Biochemist: What surface does this minibinder cover on our target, the Toprim domain of a 65 kDa protein from Zymomonas mobilis subsp. mobilis?

Target: YDLYIAESAIDAISVVGFLSPEKIKAGVKLLSTSGVRTSLTKTLRKIVEKASSVHIAYDWDAVGQRAASLLVGAIKAAFPTKKVENWLPP

Starting binder: QNYPGVEKKIDKSDSTEEKAKQVLGIMKYAGYKDDFTLKDALKVVNFIKQAGGKYRFYIDLFPNKLEITEHPKDPSDPDLKEKLLELTFNN

The two are predicted to dock like this:
């Protein structure tokens, strides 16, 4: 699945509004972490491992973007071939 | 008009009703046309606010589906110091 990670469920739903209808129809999974996460442990690691691509959709403020950079780095370290990005709305 | 990302995420400080209106608009955009109502959007917003156990919340409106699954807090799991919510569209 194509995975989007957001700080809250309402933010995750907001991401859907930026995706193409074709992408949504093909299927998308969003994860709310209830606050920013910067590392990859048990549960989050399993969810990320199964994803074909990962998009970090944290807030566009300094705290959110620092956390996004750290999480991107953690995912690349754990899964070097996985497509992962800090996702910015279009 | 080009609003690259200035179509802001739903404002967390908005009322439950205002959040539900925005959720409704997003769901209609996503293909939940006439079958997804403001009442359904309110159910989504309210489920998000009150989730406190491992729950499934499910809306199946042809041709689209929304499922929300909660992973509740578990102090023994570093990833579950706070709850996680998985939202699945169309799978």
């Amino acid at each position: 699945y194509d995975l989007y990670i957001a700080e809250s469920a309402i933010d995750a739903i907001s991401v859907v509004g930026f995706l193409s209808p074709e992408k949504i129809k093909a299927g998308v999974k969003l994860l709310s972490t209830s606050g920013v996460r910067t590392s990859l442990t048990k549960t989050l690691r399993k969810i990320v491992e199964k994803a074909s691509s990962v998009h970090i959709a944290y807030d566009w403020d300094a705290v959110g973007q620092r956390a996004a950079s750290l999480l991107v780095g953690a995912i690349k370290a754990a899964f070097p071939t996985k497509k992962v990005e800090n996702w910015l709305p279009p | 008009q080009n609003y690259p990302g200035v179509e802001k995420k739903i404002d967390k400080s908005d009322s439950t009703e205002e959040k539900a209106k925005q959720v409704l608009g997003i769901m209609k955009y996503a293909g939940y046309k006439d079958d997804f109502t403001l009442k359904d959007a309110l159910k989504v917003v309210n489920f998000i606010k009150q989730a406190g156990g491992k729950y499934r919340f499910y809306i199946d409106l042809f041709p689209n589906k929304l499922e929300i699954t909660e992973h509740p807090k578990d102090p023994s799991d570093p990833d579950l110091k706070e709850k996680l919510l998985e939202l699945t569209f169309n799978n």

Structural biologist: It covers a largely nonpolar helix face, including target Ile13, Val16 and Gly17, and a strand edge from Val28 to Ser32. The binder's first helix lies against that face, and its third strand pairs with the edge. All structures and binding effects here are a model's computed guesses, not measurements.

Biochemist: With that as the parent sequence, is the mutation E7L predicted to strengthen binding?

Structural biologist: No, predicted binding stays about the same. Binder Glu7, in a loop, rests on target Phe18, which leucine only grazes. The binder shifts, bringing its first strand to the target's edge, without benefit.

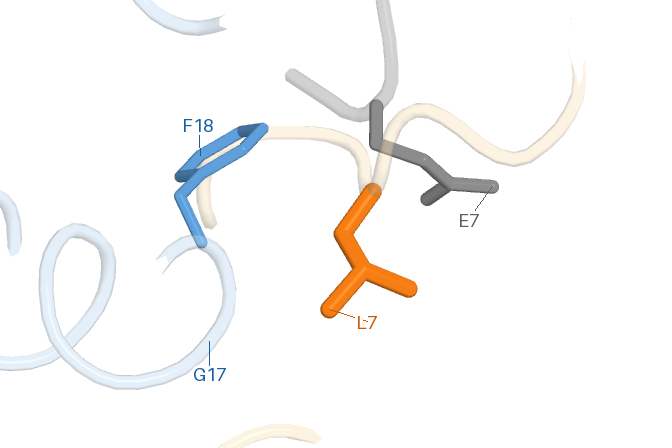
E7L near target Gly17 and Phe18, with the old side chain gray, the new one orange and target residues blue. These views use one predicted model apiece and draw its polar contacts as dashes; the text follows the consensus of the predictions, so the two can differ.

Biochemist: Do S76W and E86M undermine what the parent sequence does well?

Structural biologist: No, this variant is expected to keep pace. Binder loop residue Ser76 skims target Lys42, and third-strand Glu86 forms a salt bridge with target Lys29. Neither replacement holds a contact, but new first-strand contacts may compensate as the binder moves.

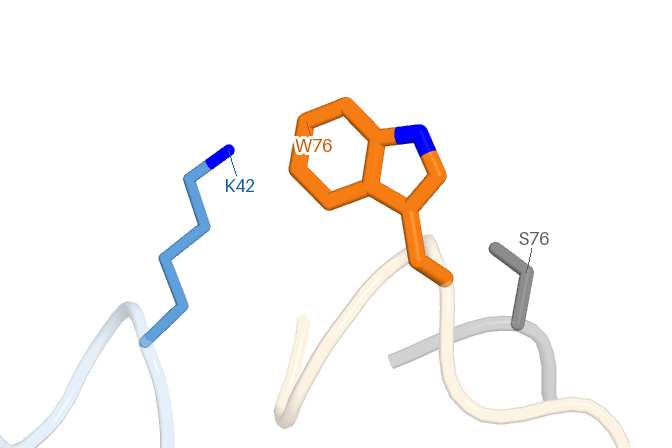
S76W, with target Lys42.

Biochemist: What is the prediction for complex formation with N90D?

Structural biologist: It is predicted to be unaffected. The binder repositions, but neither asparagine nor aspartate in its tail engages the target, so local contacts don't explain the move.

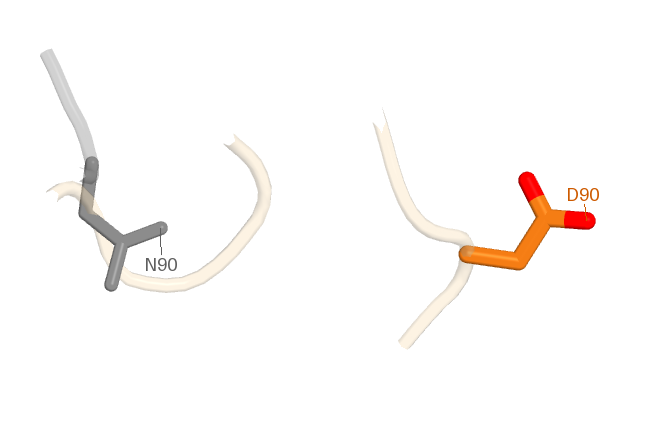
N90D, with the old binder overlaid on the new pose and no target residue nearby.

Biochemist: Is L87I expected to strengthen binding?

Structural biologist: No, modelled binding hardly changes. Binder Leu87 touches target Ile13 and pairs backbones with Leu30. Isoleucine loses that hold, while binder Phe57 pairs with target Ser32, suggesting one strand substitutes for another.

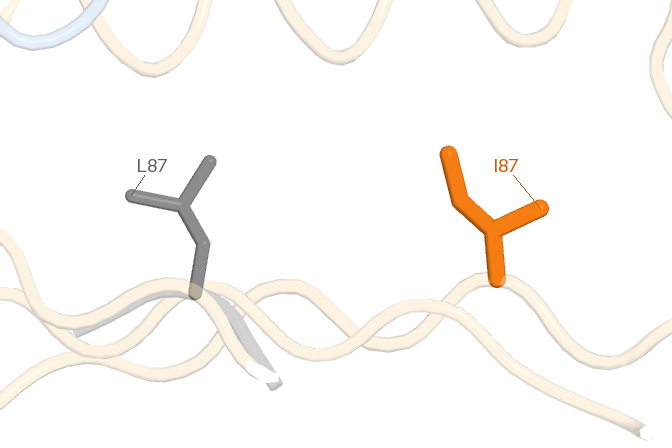
L87I, with the old binder overlaid on the new pose and no target residue nearby.

Biochemist: Does combining E82D with L87I undermine the parent sequence?

Structural biologist: No, it keeps pace in the predictions. Binder loop residue Glu82 brushes target Ser34 and Arg37. Neither new residue keeps a contact, and the first strand again moves in.

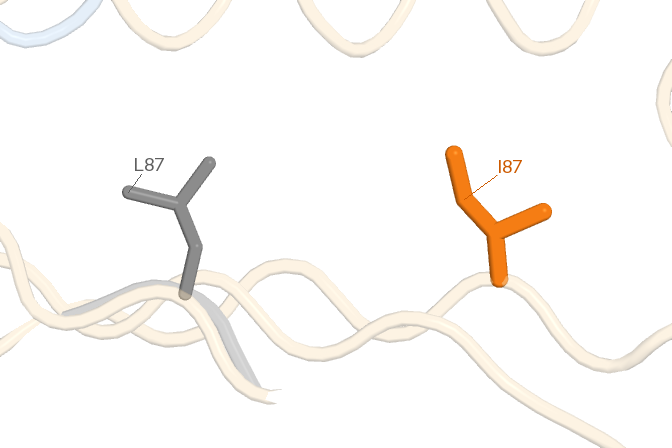
L87I in the double variant, with the old binder overlaid on the new pose and no target residue nearby.

Biochemist: How should Y58E affect complex formation?

Structural biologist: Complex formation is predicted to be favoured, and this becomes the parent sequence. Binder Tyr58, in the first strand, has no lasting contact, whereas glutamate forms a salt bridge with target Lys29 and lies against Leu31. The first strand takes over the target's edge. Similar shifts bring no gain in earlier variants, so the charge pairing probably makes the difference.

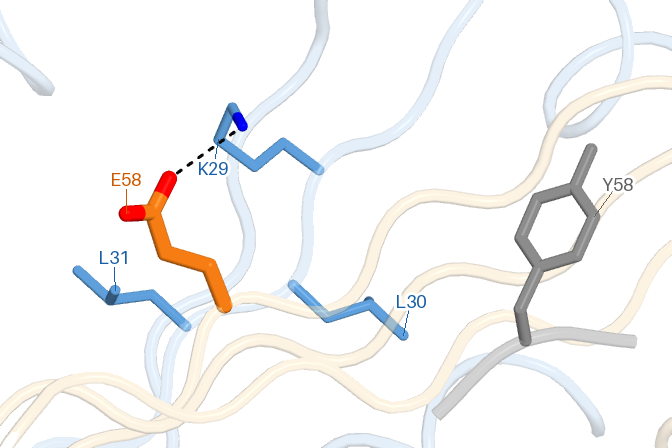
Y58E by target Lys29, Leu30 and Leu31, with the old binder overlaid on the new pose.

Biochemist: Does D74E strengthen predicted binding?

Structural biologist: No, predicted binding stays level. This binder loop position keeps its charge, and neither side chain settles on the target.

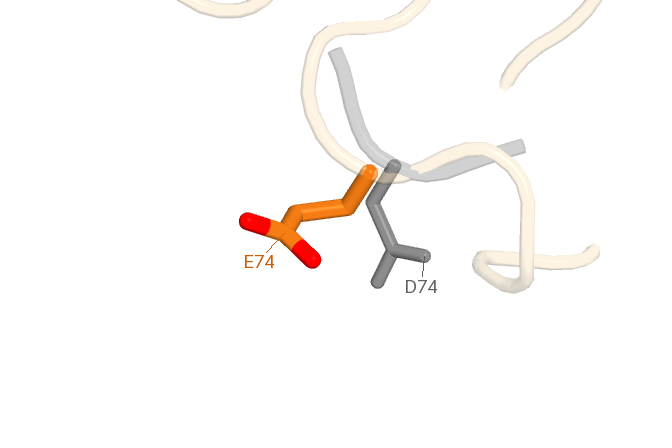
D74E, with no target residue close enough to draw.

Biochemist: Do I59L and D60Y undermine the parent sequence?

Structural biologist: Yes, they are predicted to undermine it. In the binder's first strand, Leu59 preserves isoleucine's contacts with target Ile13 and Leu30. Binder Tyr60 leans on target Tyr1 and Lys29, but gives up aspartate's salt bridge to that lysine. The lost charge is a plausible cause, though neither mutation is isolated.

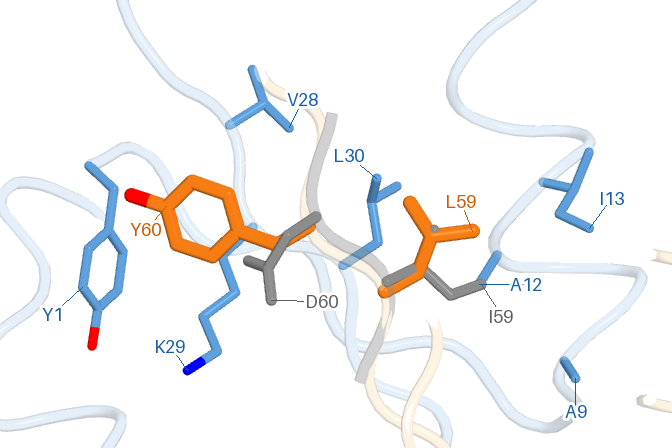
I59L and D60Y, with target residues including Tyr1, Ile13, Lys29 and Leu30.

Biochemist: What should E7R do to complex formation?

Structural biologist: It is predicted to leave it unaffected. Binder Arg7 rests on target Phe18 as glutamate does, so charge seems unimportant here.

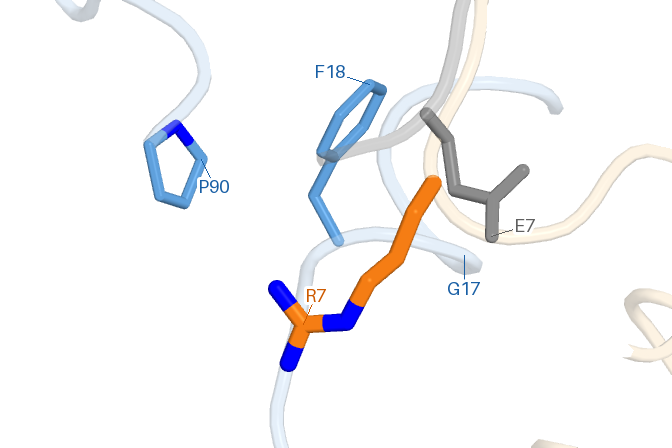
E7R, with target Gly17, Phe18 and Pro90.

Biochemist: Are E7G and F57V expected to strengthen binding?

Structural biologist: Yes, computed binding is stronger, and both enter the parent sequence. Binder Gly7 trades contact with target Phe18 for a backbone hydrogen bond to Gly17, perhaps because glycine lets the loop approach closely. Binder Val57, whose branched shape suits a strand, keeps phenylalanine's contact with target Ala9 and backbone pairing with Ser32. Either mutation, or both, could be responsible.

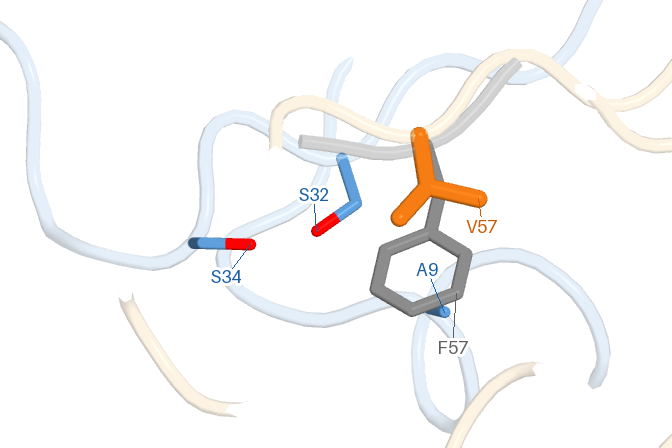
F57V, with target Ala9, Ser32 and Ser34.

Biochemist: Does R56L undermine what the parent sequence does well?

Structural biologist: No, it is predicted to build on it, and is carried forward. Binder Arg56, in the first strand, lies against target Leu31 and Thr43 without a salt bridge. Leucine sits against target Thr33 and Thr43, and binder His71 now reaches Thr43 too. Removing a long, charged side chain may let these surfaces settle together.

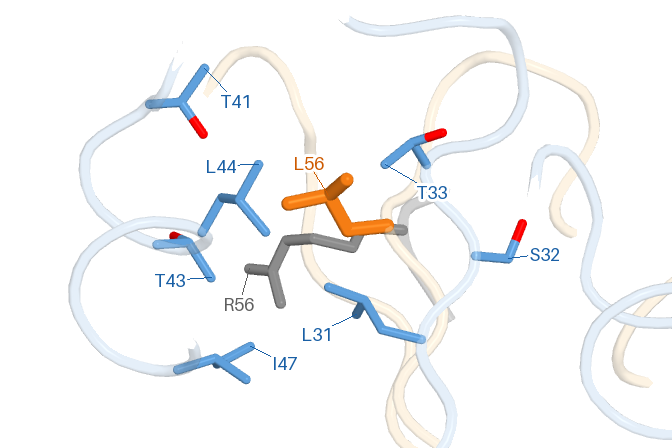
R56L, with target residues including Leu31, Thr33 and Thr43.

Biochemist: What is the outlook for the complex with V57I?

Structural biologist: Its formation is predicted to be unaffected. Binder Ile57 still meets target Ala9 and pairs with Ser32, so the extra carbon apparently adds little.

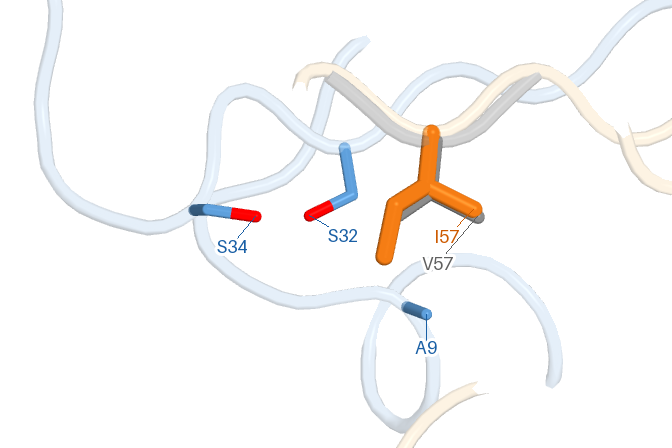
V57I, with target Ala9, Ser32 and Ser34.

Biochemist: Do K9H and Y29Q strengthen modelled binding?

Structural biologist: No, modelled binding gets weaker. Binder loop residue Lys9 forms a salt bridge with target Asp59, whereas histidine merely grazes Ser14. Binder Tyr29, in the first helix, covers target Gly17, Leu19 and Pro21 and hydrogen-bonds to Leu19's backbone. Glutamine offers only a hydrogen bond to Gly17's backbone. Either loss could matter.

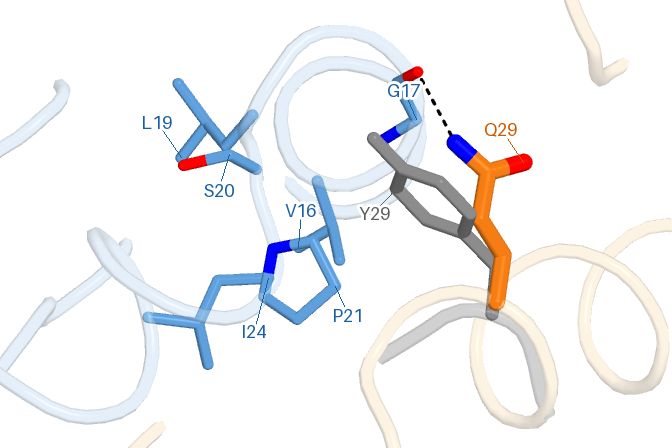
Y29Q, with target residues including Gly17, Leu19 and Pro21.

Biochemist: Does L61M undermine the parent sequence?

Structural biologist: No, it is expected to keep pace. At this position in the binder's first strand, either nonpolar side chain reaches target Val16.

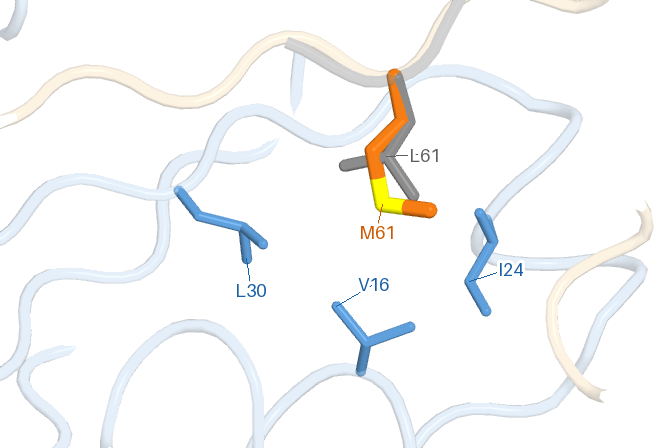
L61M, with target Val16, Ile24 and Leu30.

Biochemist: How should complex formation respond to L56S?

Structural biologist: It is predicted to stay much the same, although binder Ser56 only skims target Ser32, Thr33 and Ser34 and loses leucine's packing. That suggests R56L helps more by removing arginine than by adding nonpolar contact. Leucine stays.

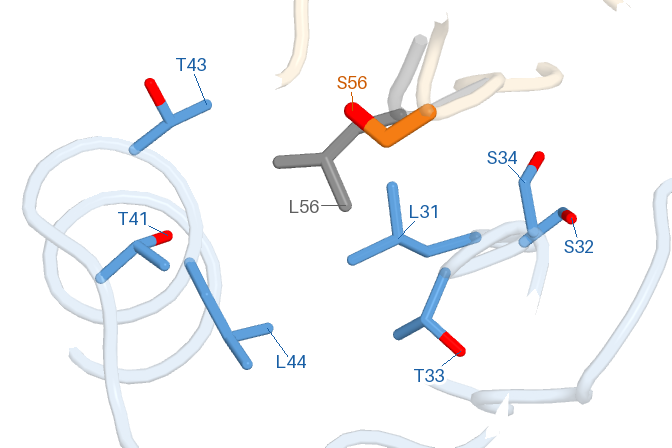
L56S, with target residues including Ser32, Thr33, Ser34 and Thr43.

Biochemist: Are Y29L and A30L predicted to strengthen binding?

Structural biologist: No, predicted binding gets far weaker. Binder Leu29 loses tyrosine's broad contact and hydrogen bond, scarcely reaching target Pro21. Binder Ala30 touches target Ile24, and leucine there also reaches Val16, but its bulk may disturb how the helix sits. Their separate effects are unknown.

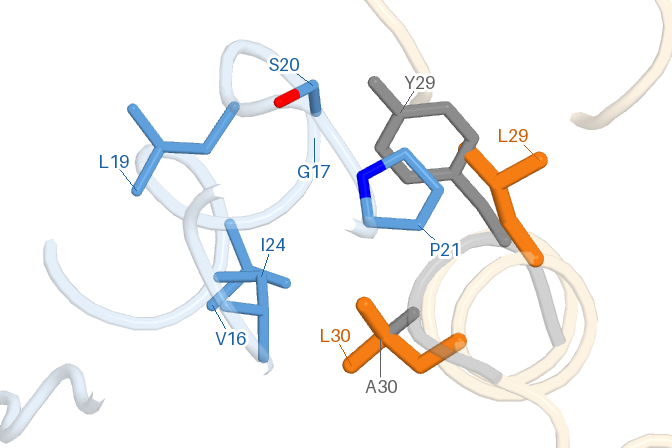
Y29L and A30L, with target residues including Val16, Leu19, Pro21 and Ile24.

Biochemist: Does K9H alone undermine the parent sequence?

Structural biologist: Yes, it is predicted to. Binder His9 lies against target Phe18, abandoning lysine's contact with Asp11 and salt bridge to Asp59. Mostly uncharged, histidine probably suits that acidic patch poorly. It could also account for the setback alongside Y29Q, leaving glutamine's own cost uncertain.

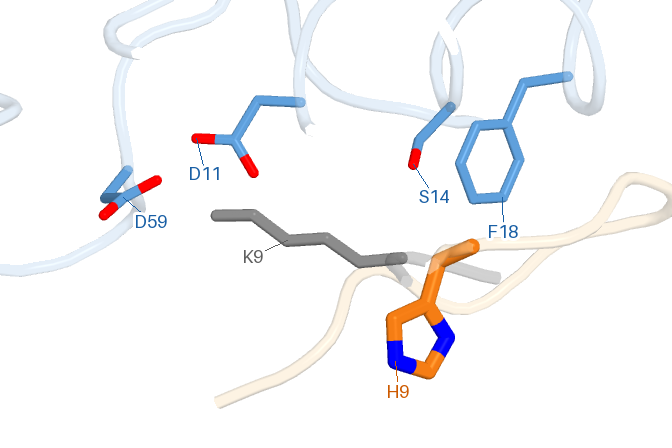
K9H, with target Asp11, Ser14, Phe18 and Asp59.

Biochemist: What is predicted for complex formation with I59G?

Structural biologist: It is predicted to be strongly disfavoured. Binder Ile59 nestles against target Ile13 and Leu30 and pairs with Leu30's backbone. Glycine loses all of this, the binder shifts, and its Tyr55 and Leu56 lose contacts too. Removing the side chain probably both deletes a nonpolar anchor and loosens the strand.

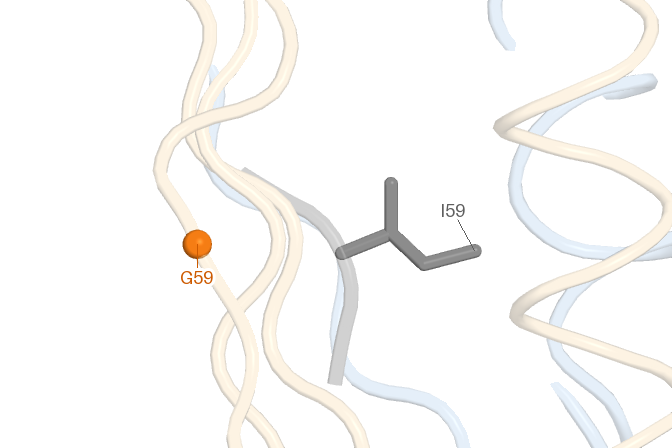
I59G, with the old binder overlaid on the new pose and no target residue nearby.

Biochemist: Which variant comes out best overall?

Structural biologist: The one carrying E7G, R56L, F57V and Y58E. It is predicted to bind far better than the start, with a confidently modelled interface.

Its sequence: QNYPGVGKKIDKSDSTEEKAKQVLGIMKYAGYKDDFTLKDALKVVNFIKQAGGKYLVEIDLFPNKLEITEHPKDPSDPDLKEKLLELTFNN

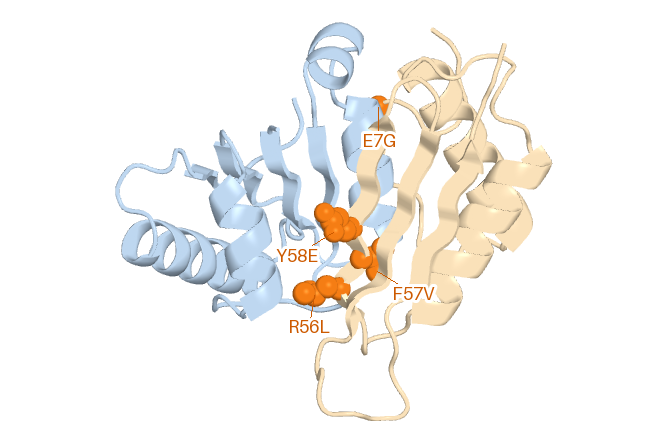
The final complex, with the target pale blue, the binder pale orange and side chains that differ from the start as orange spheres.

Biochemist: So what does this target want from a binder?

Structural biologist: The predictions favour a binder strand paired with target Leu30 and Ser32 and anchored by a substantial nonpolar side chain, Ile59. They favour acidic binder residues at 58 and probably 60, facing target Lys29, and binder Lys9 facing target Asp59. On the binder's helix, they favour keeping aromatic Tyr29 and small Ala30 together.

Elsewhere the binder has latitude: valine or isoleucine at 57, leucine or methionine at 61, and leucine or serine at 56. Gly7 adds a backbone hydrogen bond, though its own benefit is unresolved. The predictions argue against glycine at 59, arginine at 56, histidine at 9, leucines at both 29 and 30, and the I59L and D60Y pair.